# Antibody replacements against an IS30 family transposase

The target is an IS30 family transposase from Microbacteriaceae.

Target sequence: MIVADYEAGMSAYDLAEKYGHNRGTIMRHLATAGVRSRVAVPTDDEIAHWRELYAQGLGYKTIARRVERNHKTIRKYLTSTA

Starting antibody Fv, numbered sequentially along each chain: VH: QVQLQESGAEVMKPGASVKISCKATGYTFTDYYMEWVKQRPGHGLEWIGEIDPEDGETYYNEKFKGKATFTADTSSNTAYMQLSSLTSEDSAVYYCARFDGDPDYWGQGTTLTVSS VL: DIELTQSPATLSVTPGDSVSLSCRASQSVSNFLHWYQQKSHESPRLLIKYASLLESGIPSRFSGSGSGTDFTLSINSVETEDFGMYFCQQSDGYVHTFGGGTKLEIK

Here is the predicted structure of the unmutated complex.
Amino acid sequence: MIVADYEAGMSAYDLAEKYGHNRGTIMRHLATAGVRSRVAVPTDDEIAHWRELYAQGLGYKTIARRVERNHKTIRKYLTSTA
Amino acid sequence: QVQLQESGAEVMKPGASVKISCKATGYTFTDYYMEWVKQRPGHGLEWIGEIDPEDGETYYNEKFKGKATFTADTSSNTAYMQLSSLTSEDSAVYYCARFDGDPDYWGQGTTLTVSS
Amino acid sequence: DIELTQSPATLSVTPGDSVSLSCRASQSVSNFLHWYQQKSHESPRLLIKYASLLESGIPSRFSGSGSGTDFTLSINSVETEDFGMYFCQQSDGYVHTFGGGTKLEIK
């Protein structure tokens, strides 16, 4: 189950792939179950800031360097991966 | 000043393998992803996938898994695509393109002809 | 895969005409939609990124609009150098996809 797999160490990204849901659905499920995030999940304010930089024409790796985050994280939260 | 220089045209027989190179100049090679795109008349443009030269991680269009293999050499700032088990369906122009949110610079294209 | 449908397939115009090219996505791609021009025997040239941002060095007669599923490339007062193919491309999905293209040709 989603909560059990997460608590066993599976990332929300991996859960999305395993269960066929988008990451947002997985994160809402975990939050509804009262599970605290164990990784540095970006806040809504951080994501909004990244979207502002993106709207200025900055790419994922450029944003990542500026905000000192991993570029794969930037790309994950800016795009709608299935 | 950004330039992607691809290797020259190739004529190959079915069943062979080919390796296309894409040399990057004018920017920091590891600051961008490198994408590969196939163009055939009547089939438009098809995204093959991409490589992150910084760590070698690859993302392939499922259609091209087993057909295409990407590598990158940071000492020479060159990305490579190998195409295996060539058929006439692989005859196309192949582009490399620099990507960080959008593919902004493209190589000149490598024409591959596979004929018996 | 996210399908991009471009229309019309061919657009015949006289220099000086203003035109709009359509790209429709099978699902929302937000603003992760880019426009390219490709002339015969050349590589694609980026015109518009992120639906509406004009790429440096591209003439201001080109503009882009739309978000979600419906996107438009507009050319105000077509010039003779503008004839060629135009492609849209989305980068929101795992697999990046291209539209089938619109050929802009002289009437």

All structures and binding outcomes here are computed predictions, and none comes from an experiment.

## 1. Heavy-chain Y32D

Heavy-chain Y32, in CDR-H1, only grazes target K61. What does an aspartate near that lysine do?

Prediction: The mutant scores below the starting design, which remains the current lead. The model cannot place it reliably on the target, so its contacts are unknown. The ring may help support the loop.

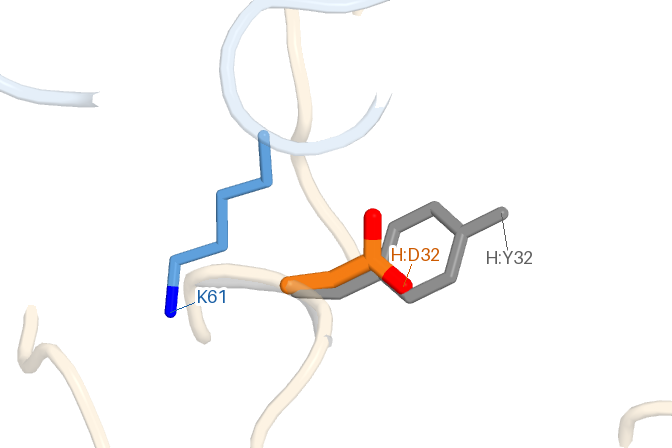
Heavy-chain Y32D is overlaid on the earlier pose near target K61, with the old side chain gray, the new one orange and the target blue. Each close-up shows one of several predicted models, with close polar atoms joined by dashes; the discussion ignores those that don't recur across predictions.

## 2. Heavy-chain D31H

In CDR-H1, heavy-chain D31 rests against target R65 and forms a salt bridge with it. How does histidine compare?

Prediction: By the model, this mutant is more likely to bind, and it becomes the current lead. H31 still lies against R65, without the salt bridge. Its ring may suit the flat end of the arginine.

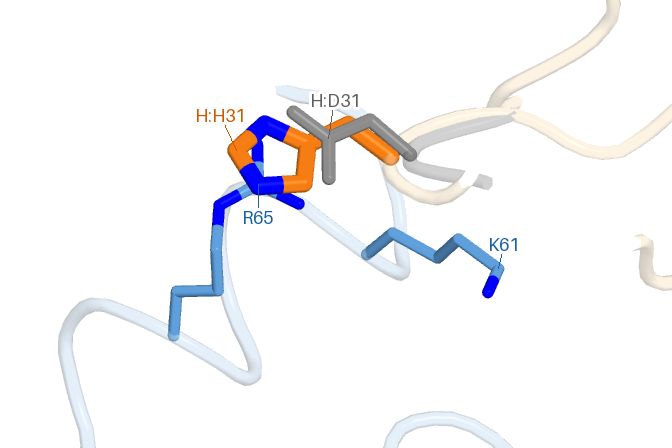
Heavy-chain D31H is shown with target K61 and R65.

## 3. Light-chain F32I

Light-chain F32, in CDR-L1, sits against target Y54, Y60, L78 and T79. What happens with isoleucine?

Prediction: The mutant scores above the current lead, and F32I is carried forward. I32 keeps only Y54 and T79. A smaller hydrophobic group appears sufficient, but the contacts do not explain the gain.

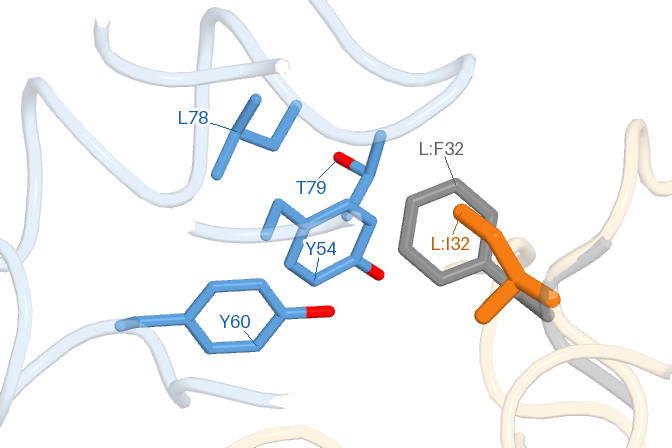
Light-chain F32I is shown among target Y54, Y60, L78 and T79.

## 4. Light-chain Y50V

Light-chain Y50, in CDR-L2, contacts target Y54 and G57. How does valine fare?

Prediction: Binding is more likely by the model, so Y50V joins the current lead. V50 retains Y54. Backbone hydrogen bonds appear from heavy-chain G101 to target Y54 and from light-chain D92 to target S80, suggesting that less bulk lets neighboring loops settle closer.

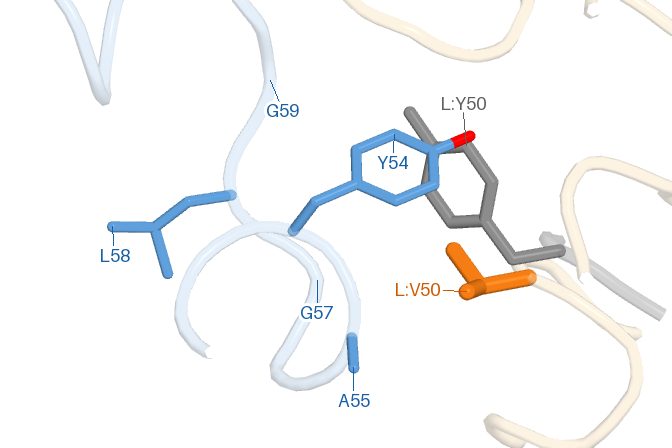
Light-chain Y50V appears beside target Y54, A55 and G57.

## 5. Heavy-chain D100N

Heavy-chain D100, in CDR-H3, nestles against target G59, Y60 and K61. It hydrogen-bonds to the target backbone from Y60 through T62 and to the T62 side chain. What if it becomes asparagine?

Prediction: The mutant scores level with the current lead and is not kept. N100 still bonds to the Y60 and K61 backbone and the T62 side chain, though not the T62 backbone. Polar shape may matter more than charge here.

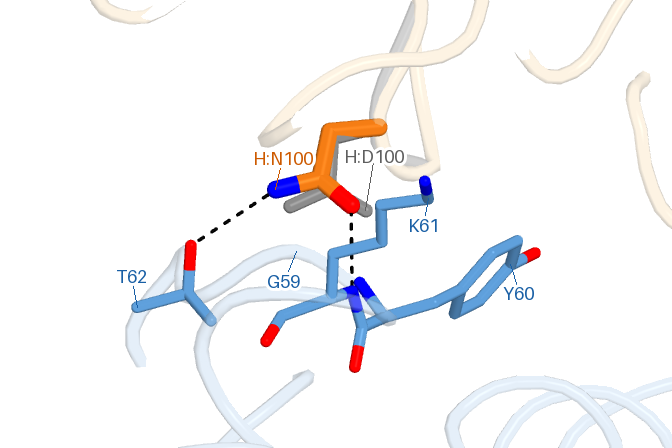
Heavy-chain D100N is shown with target G59, Y60, K61 and T62.

## 6. Light-chain Y94Q

Light-chain Y94, in CDR-L3, just brushes target T81. What does glutamine change?

Prediction: The modelled chance of binding is about the same, and Y94 stays. Q94 meets T81 more fully, but that contact seems to contribute little.

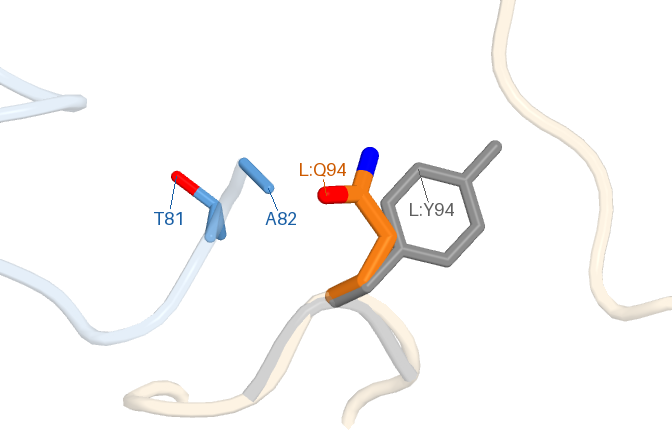
Light-chain Y94Q appears near target T81 and A82.

## 7. Light-chain G93H

Light-chain G93, also in CDR-L3, scarcely reaches target T81. What follows from adding a histidine side chain?

Prediction: The mutant roughly ties with the current lead, which stands. H93 leans on target S80, while light-chain Y94 gains contact with target T81 and R75, including a hydrogen bond to R75. Why these additions bring no benefit is unclear.

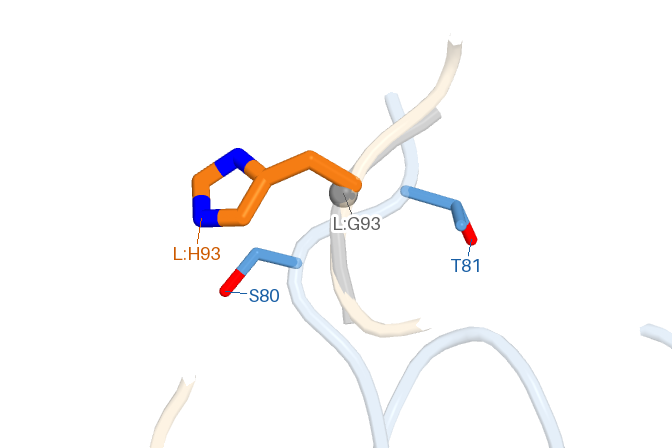
Light-chain G93H is shown beside target S80 and T81.

## 8. Light-chain I32W

Light-chain I32 touches target Y54 and T79. How does tryptophan do at this CDR-L1 position?

Prediction: By the model, the mutant is less likely to bind, and I32 stays. W32 contacts target Y54 and L78 and hydrogen-bonds to the L78 backbone, but heavy-chain Y33 loses target R75. The bulky ring may shift the fit elsewhere.

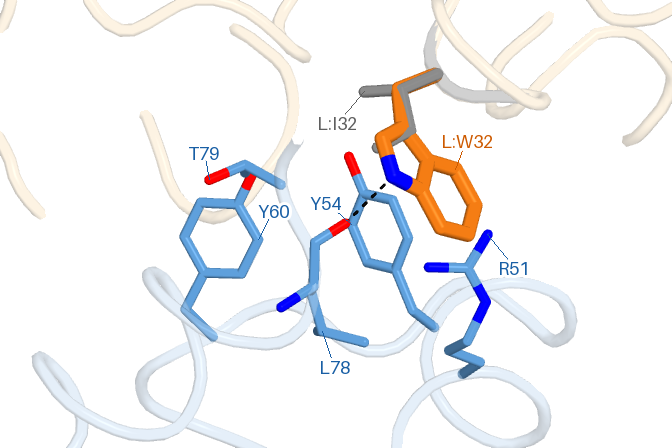
Light-chain I32W is shown with target Y54, L78 and T79.

## 9. Heavy-chain E54R

Heavy-chain E54, in CDR-H2, forms a salt bridge with target K61. What is the effect of arginine?

Prediction: The mutant scores far below the current lead and is dropped. R54 hardly meets K61. The likely cause is that an attractive charge pair has become a repulsive one.

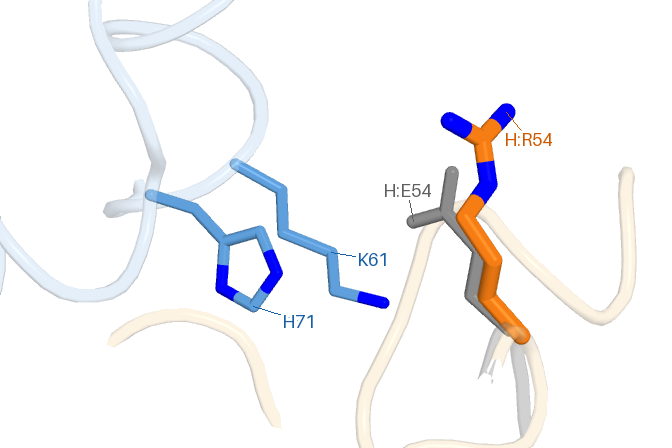
Heavy-chain E54R appears with target K61 and H71.

## 10. Heavy-chain D100V

Heavy-chain D100 lies along target G59 to K61 and hydrogen-bonds to target Y60, K61 and T62. How does the similarly sized valine compare?

Prediction: The model makes binding far less likely, so D100 stays. V100 keeps only G59 contact and a backbone-to-backbone bond with Y60. Heavy-chain Y33 and F99 pick up target Y60 and R75, respectively, while light-chain L53 loses target Q56. Since asparagine is tolerated, the missing side-chain hydrogen bonds probably explain the drop.

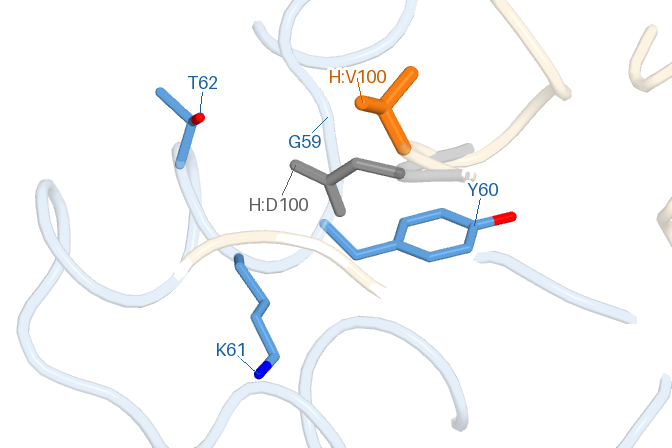
Heavy-chain D100V is shown against target G59, Y60, K61 and T62.

## 11. Light-chain Y94W

Light-chain Y94 makes only glancing contact with target T81. What does a larger ring do?

Prediction: The mutant scores about even with the current lead and is set aside. W94 rests on T81, as glutamine does, suggesting a tolerant position at the rim.

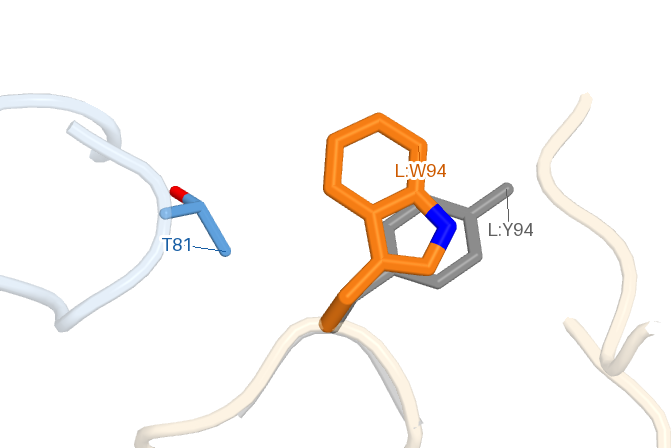
Light-chain Y94W appears next to target T81.

## 12. Heavy-chain T30W

Heavy-chain T30, in CDR-H1, hydrogen-bonds through its backbone to target K61. What happens with tryptophan?

Prediction: Computed binding is essentially unchanged, and T30 stays. W30 makes the same bond, which presumably depends little on the side chain.

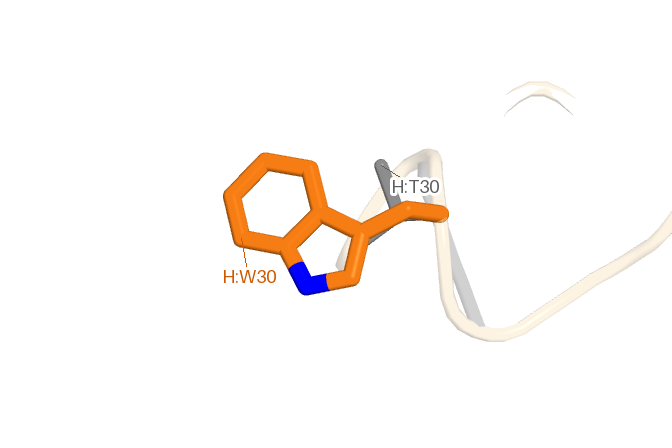
Heavy-chain T30W is shown with no target residue near enough to draw.

## 13. Light-chain I32F

Light-chain I32 contacts target Y54 and T79. How does the original phenylalanine fare now that light-chain V50 is present?

Prediction: It scores on a par with the current lead, which keeps I32. F32 regains target Y60 and L78, while light-chain N31 gains target Y54 and V50 gains target A55. Isoleucine's earlier advantage is therefore uncertain, and may depend on the residue at light-chain position 50.

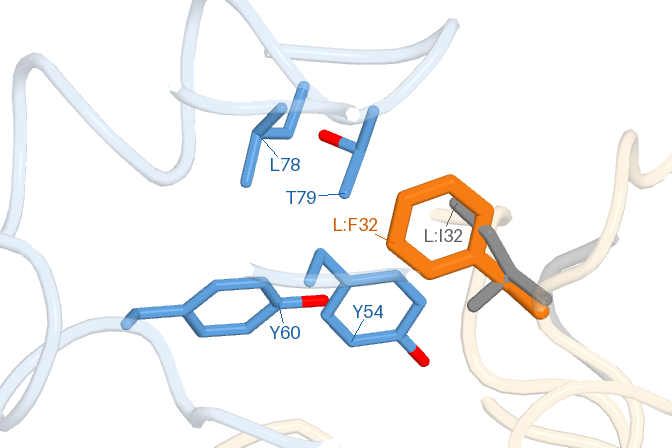
Light-chain I32F is shown among target Y54, Y60, L78 and T79.

## 14. Heavy-chain Y33F

Heavy-chain Y33, in CDR-H1, lies against target K61, H71 and R75 and hydrogen-bonds to H71. What does removing its hydroxyl do?

Prediction: By the model, the mutant is about as likely to bind, and Y33 stays. F33 still touches K61 and H71 but loses R75 and the hydrogen bond, so the hydroxyl appears dispensable.

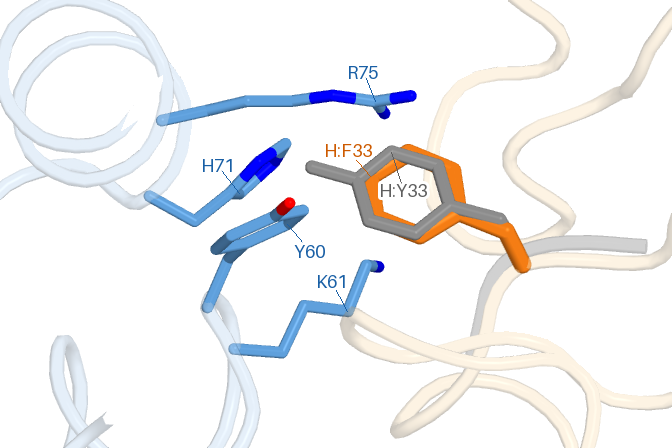
Heavy-chain Y33F appears with target K61, H71 and R75.

## 15. Light-chain L53I

Light-chain L53, in CDR-L2, touches target Q56. How does its isomer isoleucine compare?

Prediction: The two score alike, and the replacement is not adopted. I53 keeps Q56, suggesting that either branching pattern fits.

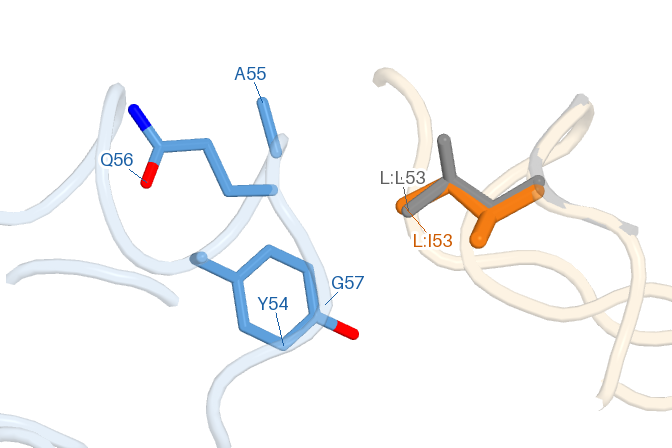
Light-chain L53I is shown beside target A55, Q56 and G57.

## 16. Light-chain N31Y

Light-chain N31, in CDR-L1, skims target Y54 and A55. What is the effect of tyrosine?

Prediction: The mutant roughly matches the current lead, so N31 stays. Y31 lies against Y54, but the contact may be too peripheral to matter.

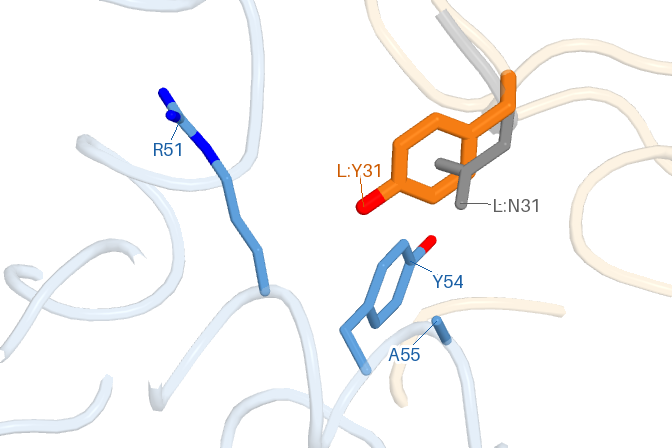
Light-chain N31Y appears near target R51, Y54 and A55.

## 17. Heavy-chain E50D

Heavy-chain E50, in CDR-H2, forms a salt bridge with target R75. What happens with the shorter acid?

Prediction: The mutant scores far below the current lead and is dropped. D50 keeps the salt bridge, but other contacts rearrange. Heavy-chain Y33 trades target R75 for Y60, and heavy-chain E57 and F99 press against target K72 and R75, respectively. Light-chain I32 loses target T79, and light-chain K49 loses its bond to the target G57 backbone. Reaching R75 with a shorter side chain may pull the interface out of alignment.

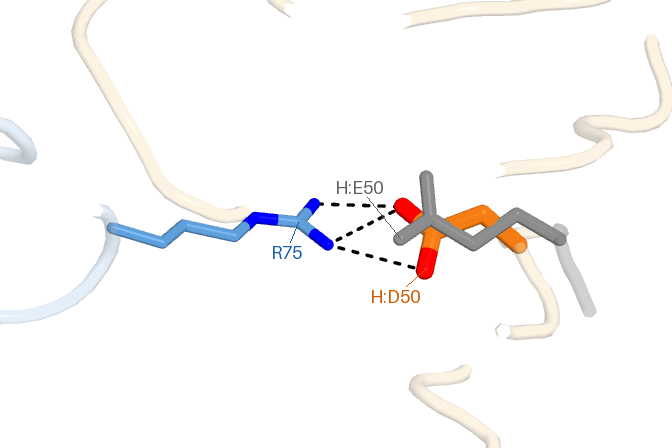
Heavy-chain E50D is shown with target R75.

## The final design

The best design carries heavy-chain D31H and light-chain F32I/Y50V. It scores far above the start, and its predicted interface is moderately confident.

Final sequence: VH: QVQLQESGAEVMKPGASVKISCKATGYTFTHYYMEWVKQRPGHGLEWIGEIDPEDGETYYNEKFKGKATFTADTSSNTAYMQLSSLTSEDSAVYYCARFDGDPDYWGQGTTLTVSS VL: DIELTQSPATLSVTPGDSVSLSCRASQSVSNILHWYQQKSHESPRLLIKVASLLESGIPSRFSGSGSGTDFTLSINSVETEDFGMYFCQQSDGYVHTFGGGTKLEIK

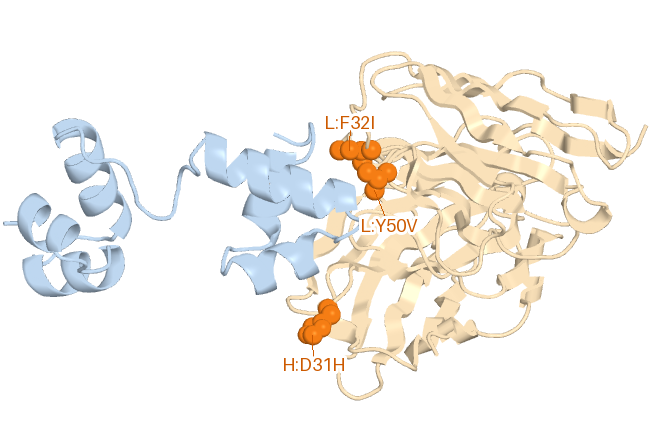
The final complex shows the target pale blue, the antibody pale orange, and heavy-chain D31H and light-chain F32I/Y50V as orange spheres.

## What this target wants

The predictions favor heavy-chain acids facing the target's basic residues: E50 to R75, D52 and E54 to K61, and D55 and E57 to K72. Of these acids, only E50 and E54 are probed, with length appearing important at the first and charge at the second. Target R65 is an exception, where heavy-chain H31 outscores an acid.

Heavy-chain position 100 appears to need a small polar group, aspartate or asparagine, to hydrogen-bond along target Y60 to T62. Either tyrosine or phenylalanine serves at heavy-chain 33. Around target Y54, the model favors compact valine at light-chain 50, with isoleucine or phenylalanine at light-chain 32. Extra contact near target S80 and T81 adds little.

The predictions argue against tryptophan at light-chain 32 and aspartate at heavy-chain 32, and most strongly against shortening heavy-chain E50, reversing the charge of heavy-chain E54, or making heavy-chain D100 nonpolar.